Interviewer: Our starting design is a nanobody against a PRD domain-containing protein from Granulicatella.

The nanobody is: QLQLVESGGGLVQAGGSLRLSCTASGSVYNNGWFRQGPGKEREFVAYIRGSDGSPYYADSVKGRFTISRDNAKNTLYLQMNSLKSEDTAVYYCAAVDLLGPSVEVVWGKGTRVTVSS

The target is: MLEEKLDVLVVADVIDEDTKKYILKASDFFRNEMKINDDTKVEVFLIHLAMAESRRRKNEVLDAKMEEIIRNEVNNHHNFAECKEFWSRLSNYIGEEVYSENELEFIYLHLLNLLEGDKDVS

Modelled complex:
């Protein structure tokens, strides 16, 4: 499912082949994470990461700004430290690309949703 | 939730023509066609990019297939001419919809095309 969606994004010229490879490598990381079972949320995160990487490769600025109330919820979330540690491990695995602070805020939001859902979501 | 509904599939003789339609429940950023033949992985057929509306085709269909779009009807078309047995597949509509700093990729349920010799 993920690779088929990435193929749509490549033919649509939304991402390039190198971005697709980057995301498939990130997907590999999640297969080894025994605590993360929600394939749908993993896919949502990986599609977002594909867009962030595409913007990075094109030197495009993300114009969307996170709403202040959401940013505060993220920064004060009890899992925020775990979220940053997870990103550090994932980033180390896939090549440690540097994203802007604005990009990182959205990346953290998606990871928080993924980690929270994995623990006891129904 | 964006929905895509394909139609126009059927049985056709080699050398014949079919026209596929894909109607979206709302506006989409861009959309196109993929197909899955028996025992094969899903493959690209044709796409219309959102930025300039340019059509792109897989090499295997160039010159035989024409993709077009009617934005007023939210409908994408694939005109398939000079059909070959190799074109036998389930044809899927796919669309990209913008979702804030991300995107959503949506698939239709597919329409079957069978090309007999």
């Amino acid at each position: 499912m993920l690779e088929e969606k990435l193929d749509v994004l490549v033919v649509a010229d939304v991402i390039d082949e190198d971005t697709k490879k980057y995301i498939l490598k990130a997907s590999d990381f999640f297969r080894n994470e025994m605590k993360i079972n929600d394939d749908t949320k993993v896919e949502v995160f990986l599609i977002h990461l594909a867009m962030a990487e595409s913007r990075r490769r094109k030197n495009e600025v993300l114009d969307a700004k996170m709403e202040e109330i959401i940013r505060n919820e993220v920064n004060n979330h009890h899992n925020f430290a775990e979220c940053k540690e997870f990103w550090s491990r994932l980033s180390n695995y896939i090549g440690e690309e540097v994203y802007s602070e604005n990009e990182l805020e959205f990346i953290y939001l998606h990871l928080l949703n993924l980690l929270e859902g994995d623990k006891d979501v129904s | 939730q964006l929905q895509l509904v394909e139609s126009g599939g059927g049985l056709v003789q080699a050398g014949g023509s079919l026209r596929l339609s894909c109607t979206a429940s709302g506006s989409v950023y861009n959309n196109g066609w993929f197909r899955q033949g028996p025992g094969k992985e899903r493959e690209f057929v044709a796409y219309i990019r959102g930025s300039d509306g340019s059509p792109y085709y897989a090499d295997s269909v160039k010159g035989r297939f024409t993709i077009s779009r009617d934005n007023a009807k939210n409908t994408l078309y694939l005109q398939m001419n000079s059909l070959k047995s190799e074109d036998t597949a389930v044809y899927y509509c796919a669309a990209v919809d913008l979702l804030g700093p991300s995107v959503e990729v949506v698939w239709g349920k597919g329409t079957r095309v069978t090309v007999s010799s």

How do they sit together?

Designer: The structures and outcomes here are all computed, not measured by experiment. With each chain numbered sequentially, binder F34, F44, Y47, A94, V96, V105 and W107 cover a target helix bearing V8, L9, V11 and A12. Binder R49 hydrogen-bonds to the backbone near that helix's end. Binder residues 101 to 103 reach a second patch around target H48 and M51.

Interviewer: Does the first round's edit, N30V, favour or disfavour binding?

Designer: It is predicted to disfavour binding strongly. Binder N30 only grazes target A12 and V14, yet with valine the nanobody has no reliable placement. Those faint contacts don't explain so large a decline.

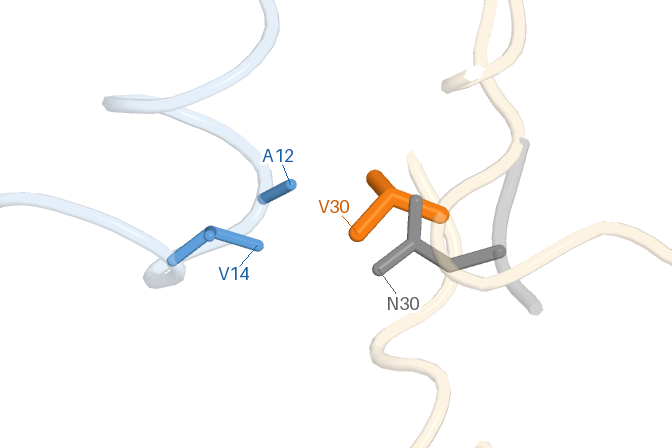
N30V laid onto the earlier pose, with the old side chain gray, the new one orange, and target A12 and V14 blue. Throughout, dashed lines are the polar contacts of just the one model drawn; only those that persist from model to model count as bonds in the text.

Interviewer: What is the expected outcome of N30I?

Designer: Probably much diminished binding, again without a dependable pose. Isoleucine and valine are both hydrophobic and branch next to the backbone, and either property may be unwelcome here.

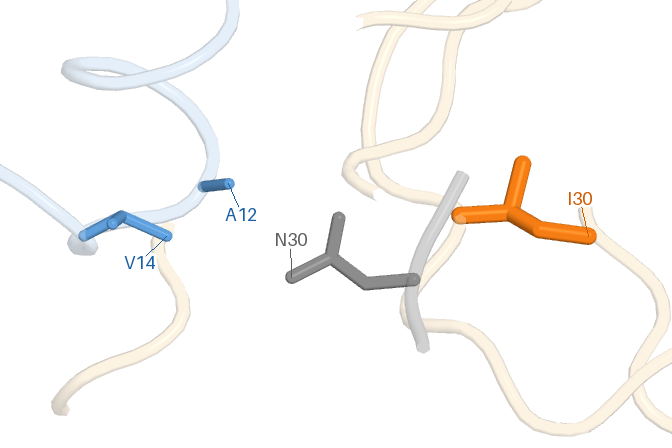
N30I with target A12 and V14.

Interviewer: With P101L, does the binder become more or less sticky?

Designer: Far less sticky, as modelled. Binder P101 rests against target H48, L62 and F106, and its backbone hydrogen-bonds to target R55. With leucine, no convincing complex emerges, perhaps because proline's rigidity helps shape the loop in this design.

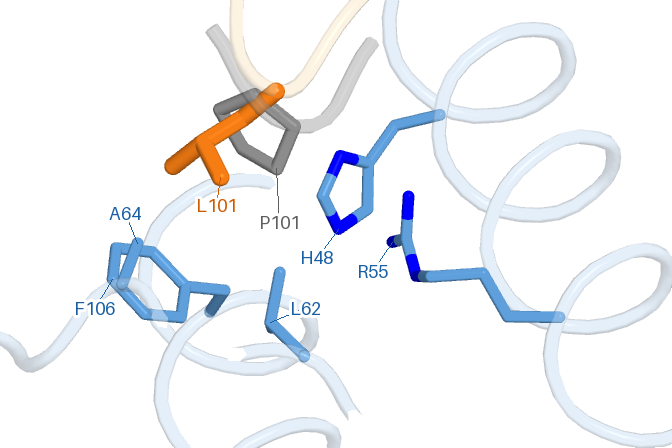
P101L with target H48, R55, L62, A64 and F106.

Interviewer: If we introduce R49K, should we expect improvement?

Designer: No, expect a decline. Arginine hydrogen-bonds to the backbone of target V11 and lies against A12 and D13, while lysine keeps only the D13 contact. Both are positive, so arginine's reach and hydrogen-bonding geometry probably matter.

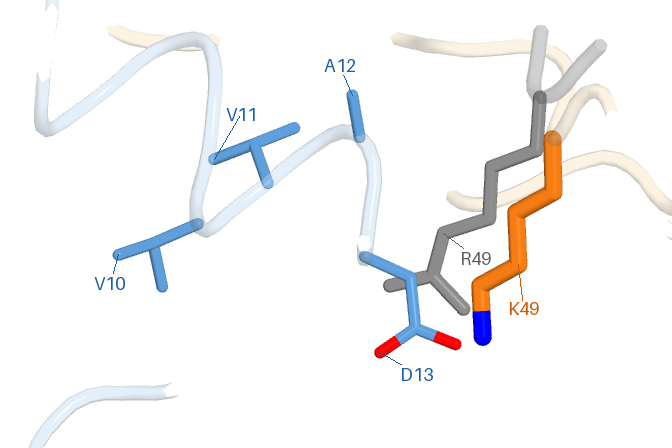
R49K with target V10, V11, A12 and D13.

Interviewer: How would you categorise N30S?

Designer: Affinity-enhancing in the prediction, so it gives the best design so far. Serine still brushes target A12 but no longer V14. With no contact gained, I infer that a small polar residue suits the binder's own loop.

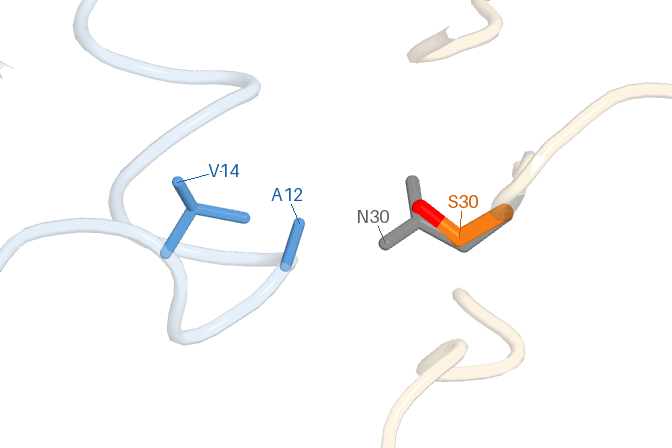
N30S with target A12 and V14.

Interviewer: With serine in place, does P101L favour or disfavour binding?

Designer: It is predicted to do neither, and proline stays. Leucine retains proline's contacts and hydrogen bond and adds target A64, while binder S102 loses target H48. Only residue 30 differs from the earlier P101L round, so tolerance for leucine appears to depend on it.

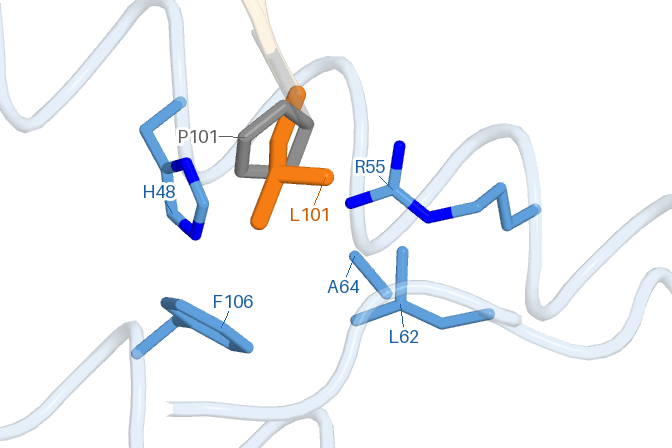
P101L with target H48, R55, L62, A64 and F106.

Interviewer: What outcome is expected from V105E?

Designer: Probably greatly diminished binding. Valine sits against target K5, V8 and L9, and glutamate gives up L9. Binder F34 also loses target V11, and binder Y47 and A94 lose target V8. A charge seems to suit this hydrophobic face poorly, despite the nearby lysine.

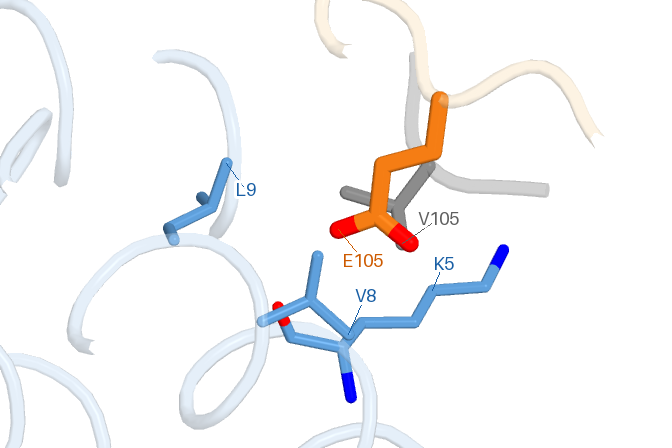
V105E with target K5, V8 and L9.

Interviewer: Does V103M change how sticky the binder is?

Designer: Yes, it is predicted to be far less sticky. Valine fits against target L9 and M51, whereas the methionine variant cannot be placed with confidence. There may be too little room for a longer side chain.

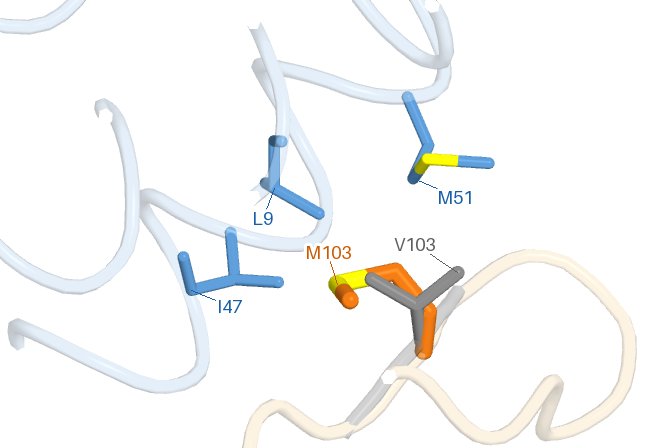
V103M with target L9, I47 and M51.

Interviewer: Should we expect V103A to improve the binder?

Designer: Yes, improvement is expected, and the edit is carried forward. Alanine keeps target M51 and lets go of L9. Together with the methionine result, that suggests a tight spot where a smaller residue lets the loop settle.

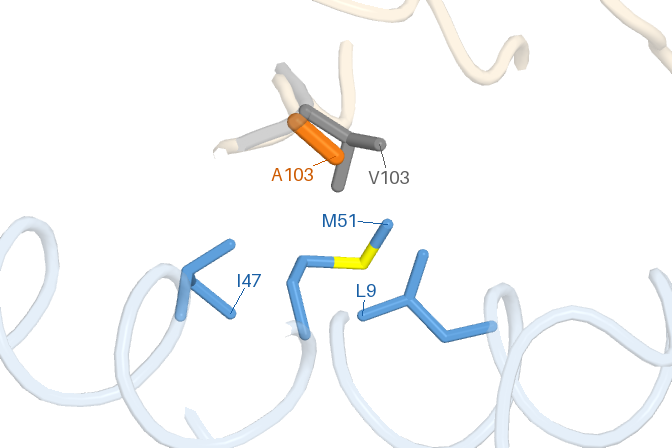
V103A with target L9, I47 and M51.

Interviewer: Is S102M affinity-enhancing, affinity-reducing or neutral?

Designer: Affinity-reducing, as computed. Serine lies against target H48, and methionine keeps that contact while also reaching target H110. The extra contact doesn't account for the decline, though restraining a long, flexible side chain may cost more than it returns.

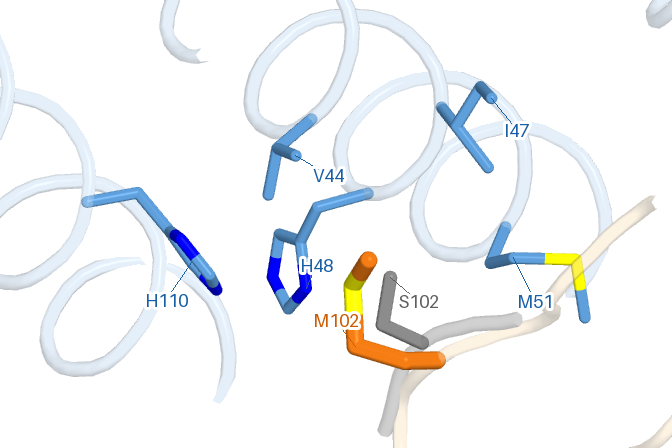
S102M with target V44, I47, H48, M51 and H110.

Interviewer: Does D97I favour or disfavour binding?

Designer: It favours binding in the prediction, and joins N30S and V103A in the best design so far. Neither residue touches the target consistently, so contacts offer no explanation. Replacing a charge with a hydrophobic group might stabilise the binder's loop.

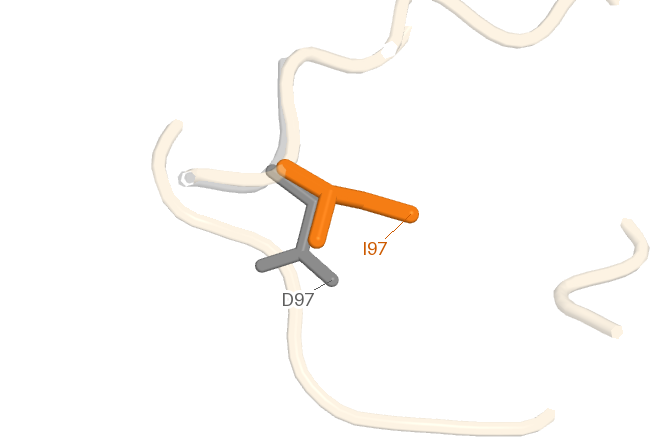
D97I, with no target residue close enough to be drawn.

Interviewer: What is the expected outcome of V105Y?

Designer: Probably much weaker binding. Valine's seat on target K5, V8 and L9 gives way to an uncertain pose. Tyrosine's ring may be too large to fit against the helix.

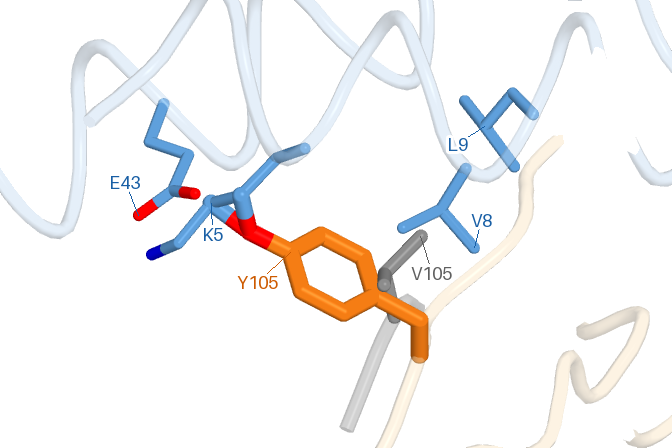
V105Y with target K5, V8, L9 and E43.

Interviewer: Is the binder more or less sticky with Y47M?

Designer: About equally sticky, as modelled, so tyrosine stays. Methionine keeps target V11 and A12 but loses V8. A flexible hydrophobic side chain can apparently stand in for the ring here.

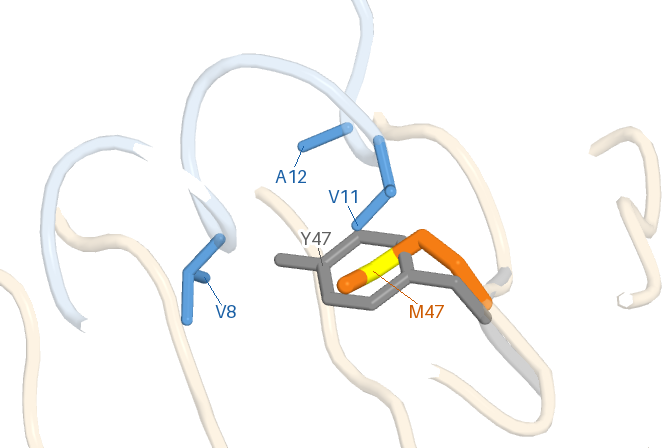
Y47M with target V8, V11 and A12.

Interviewer: If we introduce V105F, should the binder improve?

Designer: No, expect a steep decline. Phenylalanine keeps target K5, V8 and L9 and adds I47, but binder F34 loses target V11 and binder A94 loses target V8. Its bulk plausibly wedges the neighbouring surfaces apart, which also fits the tyrosine result.

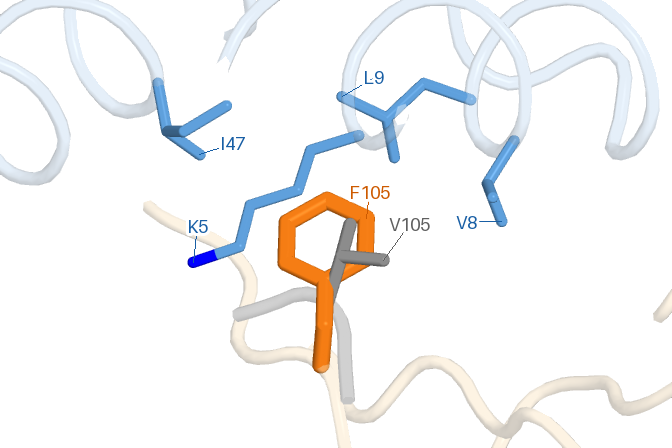
V105F with target K5, V8, L9 and I47.

Interviewer: Which category does S30I fall into?

Designer: Strongly affinity-reducing, by prediction. Serine's light touch on target A12 disappears, and isoleucine makes no lasting contact. Binder N31 picks up A12, but binder Y47 loses target V8 and A12, and binder R49 loses its hydrogen bond. A branched hydrophobic residue here seems to disturb the interface indirectly.

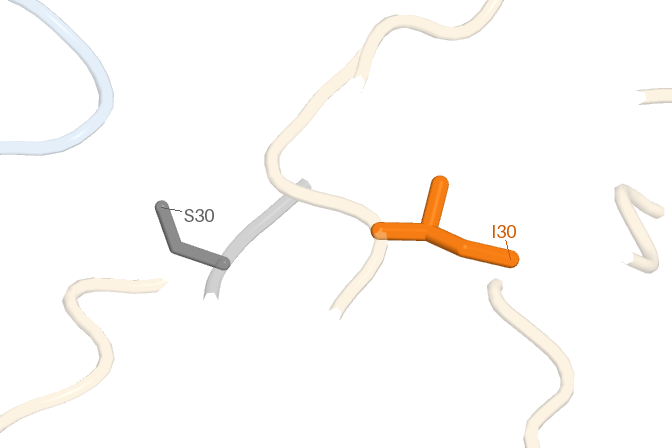
S30I, with the old binder laid onto the new pose and no target residue near enough to draw.

Interviewer: Does Y29L favour or disfavour binding?

Designer: It is predicted to disfavour binding, so tyrosine stays. Both residues merely skim target V14, which leaves the difference unexplained.

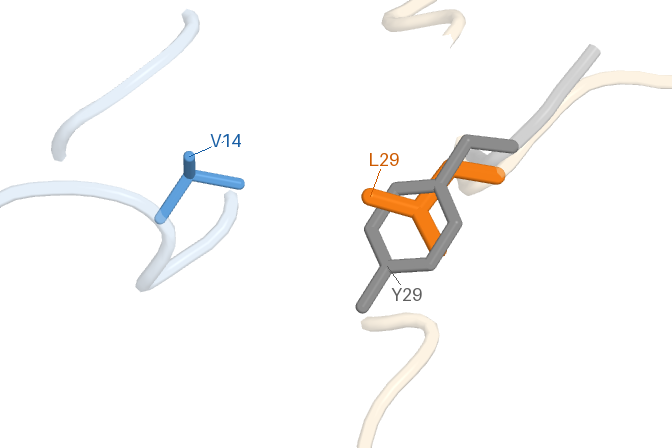
Y29L with target V14.

Interviewer: Which design ranks best overall?

Designer: The one carrying N30S, D97I and V103A: QLQLVESGGGLVQAGGSLRLSCTASGSVYSNGWFRQGPGKEREFVAYIRGSDGSPYYADSVKGRFTISRDNAKNTLYLQMNSLKSEDTAVYYCAAVILLGPSAEVVWGKGTRVTVSS

It ranks far above the start, and its predicted interface is confident. Most starting contacts persist, including both hydrogen bonds. Binder F34 now also meets target D7, and binder R42 meets target E4.

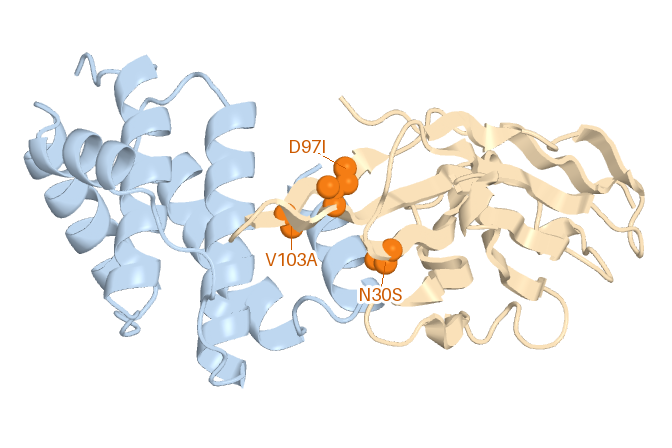
The final complex, with the target pale blue, the binder pale orange, and side chains that differ from the start as orange spheres.

Interviewer: So what does this target want from a binder?

Designer: The predictions favour a close, largely hydrophobic cover over target V8, L9, V11 and A12, supplied by binder F34, F44, Y47, A94, V96, V105 and W107. Binder position 105 does best with compact valine, 47 accepts tyrosine or methionine, and 49 prefers arginine to lysine.

At the patch around target H48 and M51, they favour binder P101, S102 and A103, with leucine at 101 tolerated when position 30 is serine. Binder residues with little direct contact matter too: tyrosine is preferred at 29, small polar serine at 30 and isoleucine at 97.

They argue against branched hydrophobic residues at binder position 30, long side chains at 102 and 103, and glutamate or aromatic rings at 105, even where the larger residue touches more of the target.